Target, a YdeI/OmpD-associated family bacteriocin-protection protein from Actinomyces: MSNEQTGIPAELAEALSGNETAEKIFAALPSSHQNEYLRWIGEAKRAETRQRRAAKAVEMLVDKHG

Starting antibody Fv, numbered sequentially along each chain: VH: QVQLVQSGAEVKKPGSSVKVSCKASGGRFSNFRISWVRQAPGQGLEWMGWIIPFMGLTNYAQKFQGRVIITADESSNTAYMELNSLKSEDTAVYYCAKILSEYYDGGRSYSHRALDIWGQGTMVTVSS VL: DIVLTQTPLSLPVSLGDQASISCRSSQSLLFNDRYNFLHWYLQKPGQSPKLLIYKGSNRFSGVPDRFSGSGSGTDFTLKISRVEAEDLGVYFCSQNFQDDELTFGAGTKLELK

The predicted pose of the binder on its target:
């Protein structure tokens, strides 16, 4: 239980909650693909950068899988 | 063993474009992050941008924004860097390099952006 | 906007000497009071750069223990305890503290007297 997938950045969680299509697409991705989005967004040191990356991620999810 | 092999030297005229390839082997290309760095003769290293091939996601240095296009083709394990509107000061050796794997700390992984594997370099000469 | 200033620009040595190369950053590279986003490379004549040290003090795989990195925040040092001929070349520091920025220092040429 100490190994929950806690790497979901708040900024991504917010962006996904605002886009039901992107949220469903993200949830259906293989864990390796999900982890690349989480890693890219979460590795940013500043919240402004994480917010921008989260918004871009939502756009990309819909674009690649919509 | 991860290797990056670049396309051969090119001679270009001012105003034209160049596209350098960087073929990866010995690893899972979709997991790589590839950076492009150039070095003018007798000068230091200058970062141009990077790509996450799996996502097709790029980030460019401000100096090159609008002139550089970095792409990747997962089917051929190849990254590309295209530089447009060439000038004589673009004469340089162009390198691709792999970004070192991240480490995990406090529920967040960090990217080092350290460049652990480098291609052999591609000389691009811009002259009339 | 982060500028890395290396000193000296040229460092003449004899084989067996200790060498010390400085990299000074215009802003702190220390994140979370623990991680310095400063790296060191060696470029031997006619070759691609090679990673030596990452995060200020971590030797990359295969790098001899005569190389050590130290410092924190704005002031960093690369030391070579006993210079060998294969150590000659240009040393670059680099930083990636800014999320979307990566820059290099101008380089320090380690060369024989």
């Amino acid at each position: 239980m100490s190994n929950e997938q806690t790497g979901i950045p708040a900024e991504l969680a917010e962006a996904l909650s605002g886009n039901e299509t992107a949220e469903k697409i993200f949830a259906a991705l293989p864990s390796s693909h999900q982890n690349e989005y989480l890693r890219w967004i979460g590795e940013a040191k500043r919240a402004e950068t994480r917010q921008r990356r989260a918004a871009k991620a939502v756009e990309m999810l819909v674009d690649k899988h919509g | 063993q991860v290797q990056l092999v670049q396309s051969g030297a090119e001679v270009k005229k001012p105003g034209s474009s160049v596209k350098v390839s960087c073929k990866a082997s010995g690893g899972r290309f979709s997991n790589f992050r590839i950076s492009w760095v150039r070095q003018a003769p007798g000068q230091g290293l200058e970062w141009m941008g990077w790509i996450i091939p799996f996502m097709g996601l790029t980030n460019y240095a401000q100096k090159f924004q609008g002139r550089v296009i970095i792409t990747a083709d997962e089917s051929s394990n190849t990254a590309y860097m295209e530089l447009n509107s060439l000038k004589s000061e673009d004469t340089a050796v162009y390198y691709c390099a792999k970004i070192l794997s991240e480490y995990y700390d406090g529920g967040r992984s960090y990217s080092h952006r350290a460049l652990d594997i480098w291609g052999q370099g591609t000389m691009v000469t811009v002259s009339s | 906007d982060i500028v890395l200033t290396q000193t000296p620009l040229s460092l003449p040595v004899s084989l067996g000497d200790q060498a010390s190369i400085s990299c000074r950053s215009s802003q702190s590279l220390l994140f979370n009071d623990r991680y310095n986003f400063l790296h060191w490379y060696l470029q031997k004549p006619g070759q691609s750069p090679k990673l030596l040290i990452y995060k200020g003090s971590n030797r990359f795989s295969g790098v001899p223990d005569r190389f050590s990195g130290s410092g924190s925040g704005t002031d960093f040092t690369l030391k070579i305890s006993r210079v060998e001929a294969e150590d000659l070349g240009v040393y670059f520091c680099s930083q990636n503290f800014q999320d979307d920025e990566l820059t290099f220092g101008a380089g320090t040429k380690l060369e024989l007297k």

The site is mostly helical. The heavy chain meets a nonpolar patch formed by the target's Tyr37, Trp40 and Met60, along with acidic Glu36 and Glu43. The light chain meets the target's Lys45 loop and nearby Arg52 and Arg53. All structures and mutation effects here are computed, with nothing measured. Each design is compared with the parent sequence, the best one so far.

## Design 1

Heavy Ser111 in CDR-H3 rests against the target's Glu43, and light Phe31 in CDR-L1 against its Lys45. What does heavy S111Y + light F31E do?

The pair is predicted to be damaging. No reliable pose emerges, so the new contacts are unknown. Tyrosine may crowd Glu43, or glutamate may poorly replace a ring lying along lysine's hydrocarbon stem.

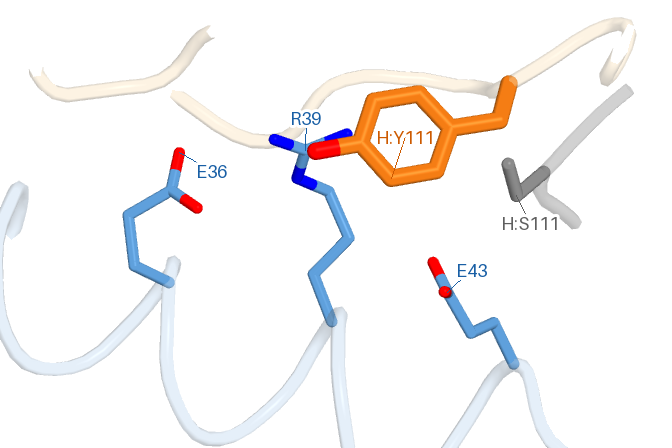
Heavy S111Y overlaid on the parent pose near target Glu36, Arg39 and Glu43, with the old side chain gray, the new one orange and target residues blue. These views use one predicted model apiece and draw its polar contacts as dashes; the text goes by what most predictions agree on, which may be fewer bonds.

## Design 2

Heavy Asn31 grazes the target's Glu36, and heavy Tyr110 its Glu43. Light Asp99 in CDR-L3 forms a salt bridge with target Lys45 and hydrogen bonds to Thr49 and the loop backbone. How does heavy N31R + heavy Y110K + light D99L fare?

It ranks lower, and its placement is uncertain. Leucine cannot make aspartate's polar bonds, a plausible cause, though either heavy mutation could contribute.

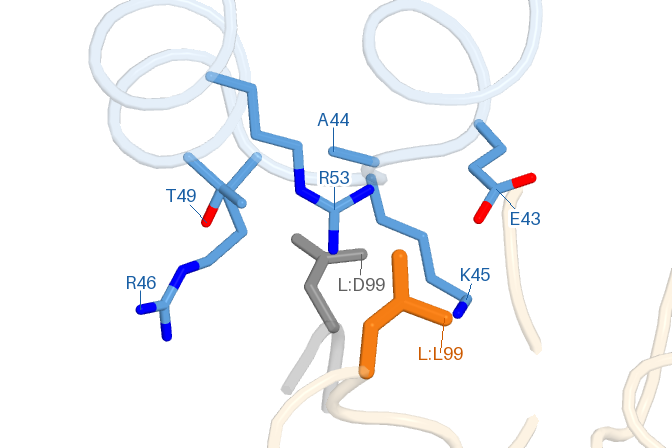
Light D99L overlaid on the parent pose near target Lys45, Arg46 and Thr49.

## Design 3

In CDR-H3, heavy Glu102 brushes the target's Arg39, while heavy Ser109 brushes Gly42 and Glu43. What follows from heavy E102D + S109G?

Predicted affinity is essentially unchanged, and the parent sequence stays. Asp102 has no lasting contact and Gly109 keeps the same faint ones, suggesting that neither original side chain contributes much.

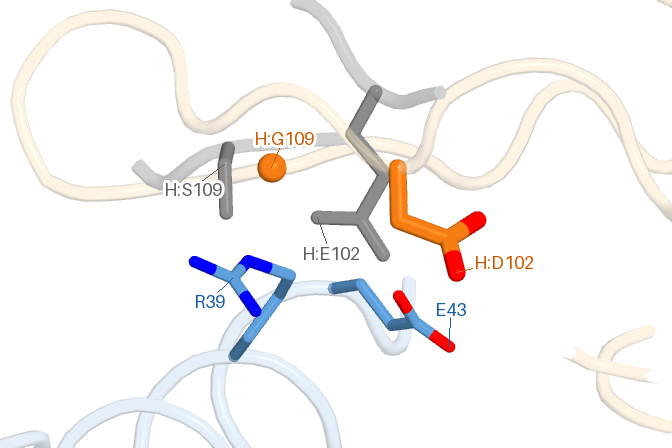
Heavy S109G + E102D with target Arg39 and Glu43.

## Design 4

Heavy Met55 in CDR-H2 nestles against the target's Tyr37, Trp40 and Met60. What is the effect of heavy M55D?

This mutation is predicted to diminish binding, and no dependable pose results. A short, charged side chain probably covers the nonpolar patch poorly and is costly to strip of water.

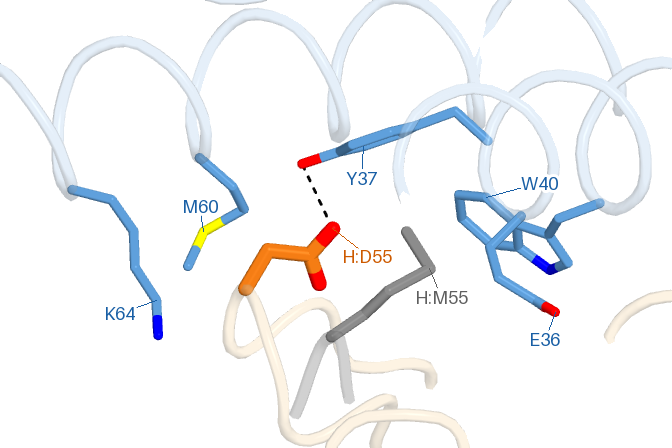
Heavy M55D with target Tyr37, Trp40 and Met60.

## Design 5

Heavy Ser111 lies against the target's Glu43. How does heavy S111N compare?

The design is predicted to bind worse and has no well-defined pose. Both larger residues tried here appear in lower-ranking designs, so space beside Glu43 may be tight.

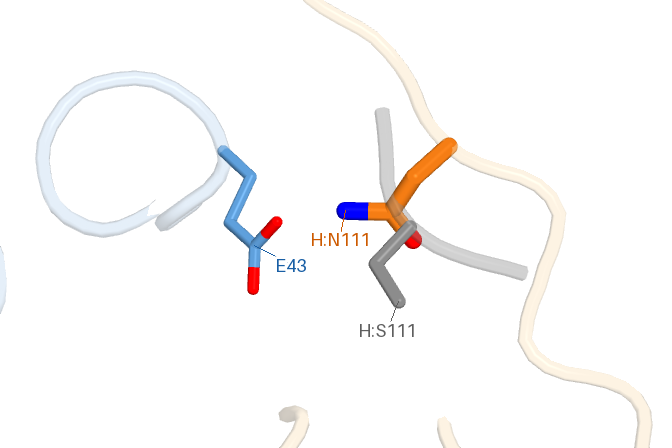
Heavy S111N overlaid on the parent pose beside target Glu43.

## Design 6

Light Phe97 leans on the target's Lys45 and bonds to it through the backbone, while light Asp99 grips the same loop and Thr49. What happens with light F97Y + D99E?

The pair is predicted to be tolerated, without displacing the parent sequence. Tyr97 preserves the ring's contacts. Glu99 gives up the bonds to the loop and Thr49, but still touches target Ala44 and forms a salt bridge with Arg53. An acid here can apparently find another basic partner.

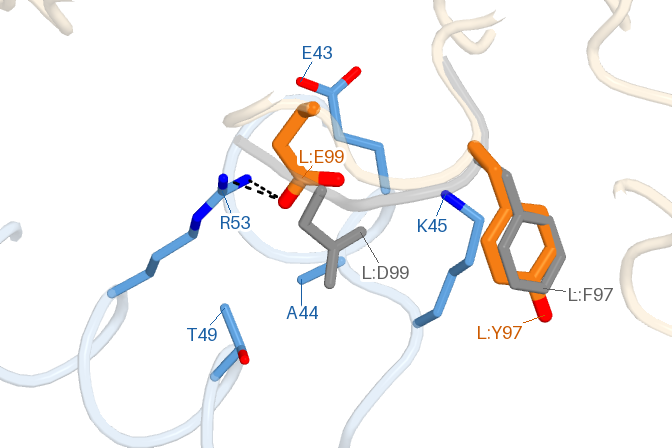
Light D99E + F97Y near target Lys45, Thr49 and Arg53, with the old binder overlaid on the new pose.

## Design 7

Heavy Met55 covers the target's Tyr37, Trp40 and Met60. Heavy Arg113 in CDR-H3 pairs with target Glu43 but sits near the like-charged Arg53. Where does heavy M55L + R113G rank?

It ranks higher and becomes the parent sequence. Leu55 contacts target Glu36, Tyr37 and Trp40, with a backbone hydrogen bond to Lys64, while Gly113 makes no stable contact. Leucine may fit the patch better, or relief from Arg53 may outweigh the lost salt bridge; the effects cannot be separated.

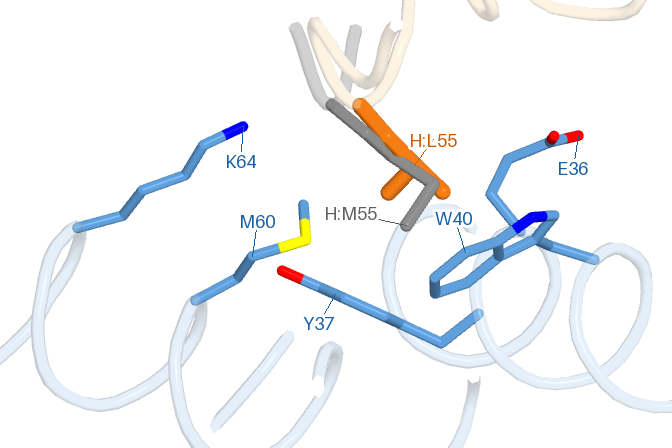
Heavy M55L with target Glu36, Tyr37, Trp40 and Lys64.

## Design 8

Heavy Ser109 only skims the target's Gly42 and Glu43. What does heavy S109D do?

Predicted binding holds level, so the mutation is not kept. Asp109 skims the same residues plus target Arg39, probably too loosely for its charge to matter.

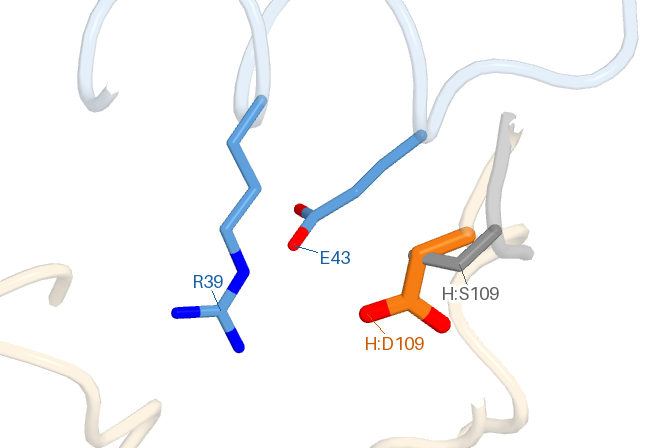
Heavy S109D with target Arg39 and Glu43.

## Design 9

Heavy Asn31 in CDR-H1 now has a backbone hydrogen bond with the target's Arg39. How does heavy N31D fare?

It is predicted to be tolerated, and the parent sequence stands. The bond disappears and Asp31 sits near the like-charged Glu36 of the target. These contacts do not explain the lack of a penalty.

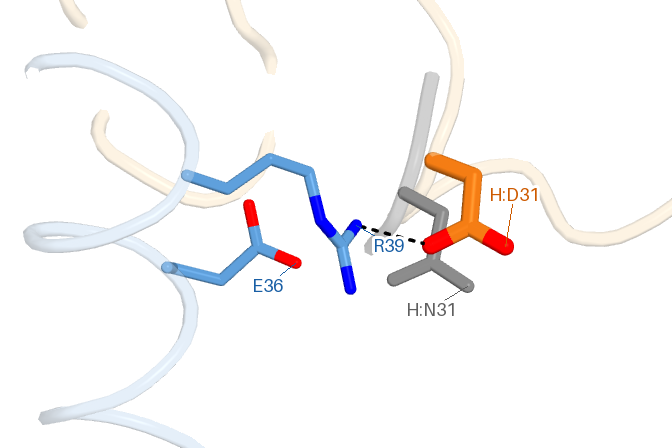
Heavy N31D with target Glu36 and Arg39.

## Design 10

Heavy Ser109 and Ser111 both lie at the fringe of the target's Glu43, with Ser109 also near Gly42. What comes of heavy S109D + S111G?

The combination is predicted to be advantageous and is carried forward. Asp109 forms a salt bridge with target Arg39 despite the nearby Glu43, which Gly111 only grazes. Since S109D alone was neutral, the gain seems to need glycine, whose small size or flexibility may let the loop settle.

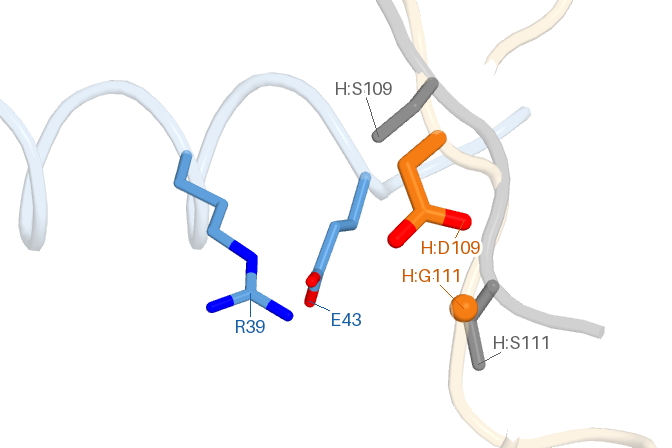
Heavy S109D + S111G with target Arg39 and Glu43.

## Design 11

Heavy Phe54 in CDR-H2 presses against the target's His33 and Glu36. What is the effect of heavy F54L?

Predicted affinity is higher, making this the parent sequence. Leu54 keeps those contacts and adds target Ser32, while heavy Leu55 shifts from Trp40 toward His33. The smaller, branched side chain may fit this helix more closely than a flat ring.

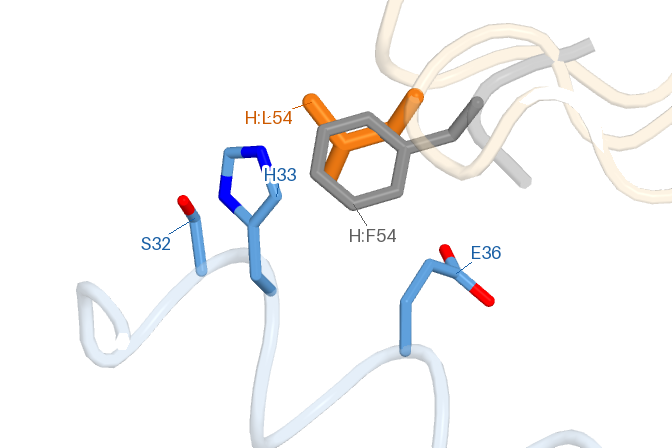
Heavy F54L with target Ser32, His33 and Glu36.

## Design 12

Heavy Arg33 in CDR-H1 forms salt bridges with the target's Glu36 and Glu43, whereas heavy Gly107 and Gly113 make no lasting contact. How does heavy R33Y + G107Y + G113R compare?

It is predicted to bind worse. Tyr33 touches the target only faintly, Tyr107 finds no partner, and heavy Asp109 loses its salt bridge. Arg113 regains target Glu43 but again approaches Arg53. Losing Arg33's charge is a likely contributor, though this design does not isolate it.

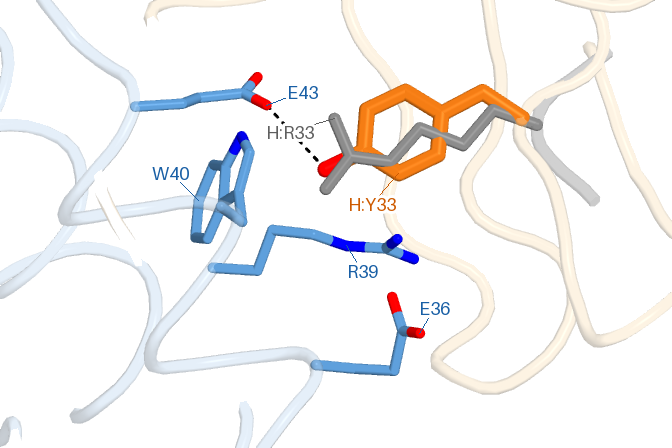
Heavy R33Y with target Glu36, Arg39, Trp40 and Glu43.

## Design 13

Heavy Leu55 sits against the target's His33, Glu36 and Tyr37. Heavy Arg108 bonds to the backbone of target Gly42, near Arg50, and light Asn96 has a backbone bond with Lys45. What does heavy L55W + heavy R108E + light N96D do?

Predicted affinity is far lower, with no credible pose. Tryptophan may be too bulky for position 55, although the added negative charges could also be responsible.

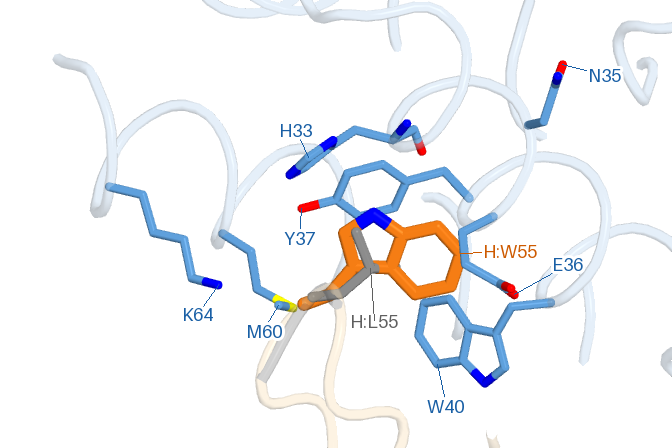
Heavy L55W overlaid on the parent pose near target His33, Glu36, Tyr37 and Trp40.

## Design 14

Heavy Ile52 contacts the target's Glu36 and Trp40, heavy Leu55 lies along the same helix, and heavy Tyr110 brushes Glu43 and Lys45. What follows from heavy I52L + L55P + Y110D?

The set is predicted to be severely damaging, and the binder's position is unresolved. Proline could distort CDR-H2, Leu52 could fit less well, and Asp110 could repel Glu43. None can be singled out.

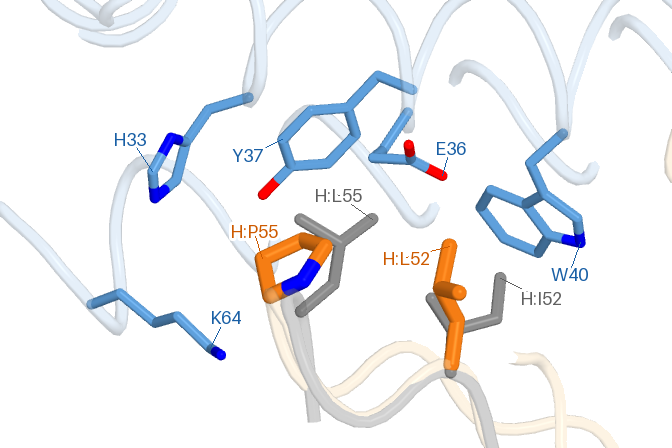
Heavy L55P + I52L with target Glu36, Tyr37 and Trp40.

## Design 15

Heavy Gly56 and Gly107 have no regular target contact, while heavy Arg108 bonds to the backbone of target Gly42 near the like-charged Arg50. Where does heavy G56D + G107Y + R108Y rank?

It ranks higher and takes over as the parent sequence. Asp56 grazes target Lys64, Tyr108 grazes Arg39, and Tyr107 has no stable partner. Light Phe97 gains contact with Lys45, while heavy Asp109 loses its salt bridge. Better charge matching near Lys64 and Arg50 may help, but these sparse contacts leave the gain largely unexplained.

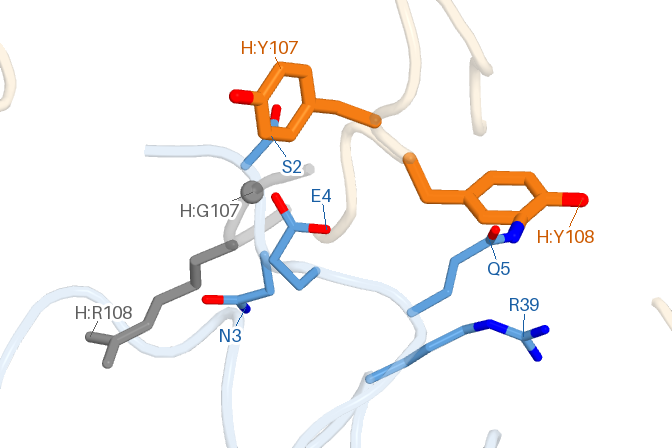
Heavy R108Y + G107Y with target Glu4, Gln5 and Arg39, the old binder overlaid on the new pose.

## Design 16

Heavy Arg33 still bridges the target's Glu36 and Glu43. What does heavy R33Y do alone?

It is predicted to diminish binding. Tyr33 rests against Glu43, but the salt bridges are gone. With the mutation isolated, the likely lesson is that these acids favor a positive partner.

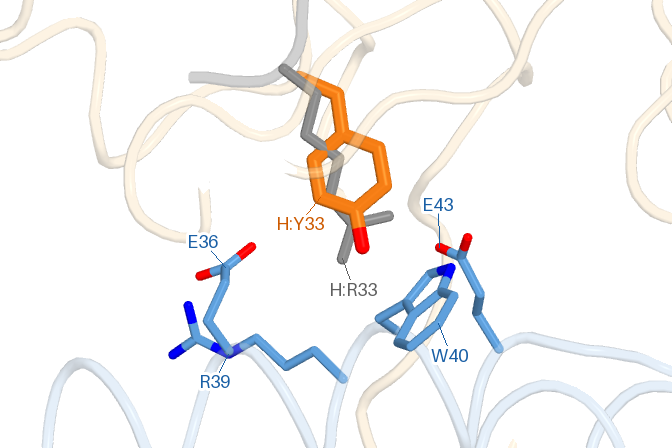
Heavy R33Y with target Glu36 and Glu43.

## Design 17

Heavy Asp105 in CDR-H3 makes no persistent contact with the target. How does heavy D105Y fare?

The ranking is about the same, and the parent sequence is retained. Tyr105 also stays clear of the target, which probably explains why so different a side chain matters so little.

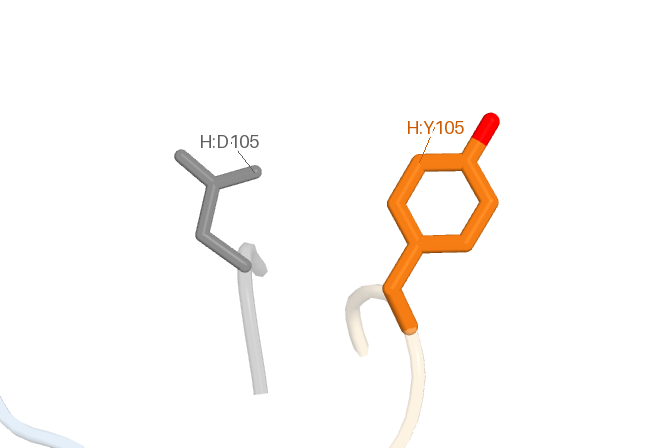
Heavy D105Y, with the old binder overlaid on the new pose and no target residue close enough to draw.

## Design 18

Heavy Asp56 in CDR-H2 lightly touches the target's Lys64. What is the effect of heavy D56W?

Predicted affinity is lower, so the mutation is dropped. Trp56 lies more fully against Lys64, yet the extra contact apparently fails to offset the lost negative charge or the added bulk.

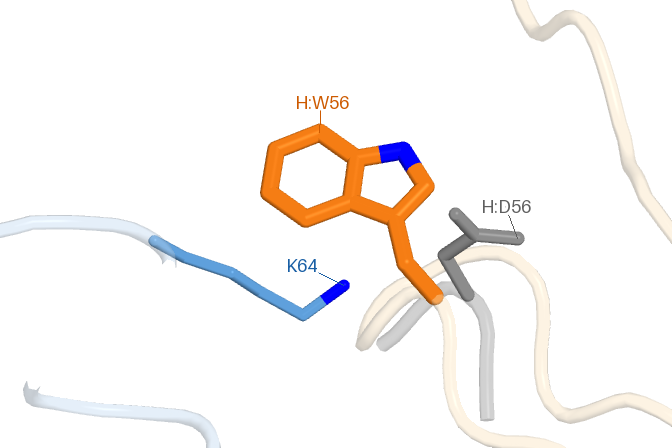
Heavy D56W beside target Lys64.

## What the target favors

Design 15 is the best overall. It ranks far higher than the start, with a moderately confident predicted interface, and carries heavy F54L + M55L + G56D + G107Y + R108Y + S109D + S111G + R113G.

Final sequence: VH: QVQLVQSGAEVKKPGSSVKVSCKASGGRFSNFRISWVRQAPGQGLEWMGWIIPLLDLTNYAQKFQGRVIITADESSNTAYMELNSLKSEDTAVYYCAKILSEYYDGYYDYGHGALDIWGQGTMVTVSS VL: DIVLTQTPLSLPVSLGDQASISCRSSQSLLFNDRYNFLHWYLQKPGQSPKLLIYKGSNRFSGVPDRFSGSGSGTDFTLKISRVEAEDLGVYFCSQNFQDDELTFGAGTKLELK

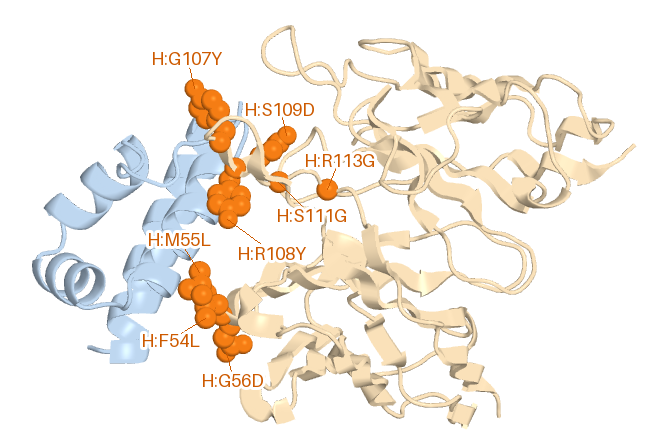
The whole final complex, with the target pale blue, the binder pale orange and side chains that differ from the start as orange spheres.

The predictions favor a nonpolar CDR-H2 surface, with heavy Trp50, Ile52 and Leu57 against the target's Trp40 and leucines at heavy 54 and 55 along the helix from Ser32 to Tyr37. They also favor arginine at heavy 33 for target Glu36 and Glu43, and a very small residue at heavy 111. Heavy Tyr110 contacts Arg39 and Glu43 in the final model.

On the light chain, the favored design surrounds target Lys45 with aromatic rings at 31, 37 and 97. It places acids at light 99, where glutamate also appears acceptable, and at light 100, facing Arg52 and Arg53.

The predictions argue against aspartate at heavy 55, tyrosine at heavy 33, tryptophan at heavy 56 and enlarging heavy 111. More tentatively, because these were tried only in combinations, they disfavor tryptophan or proline at heavy 55, arginine at heavy 113, glutamate at light 31 and leucine at light 99.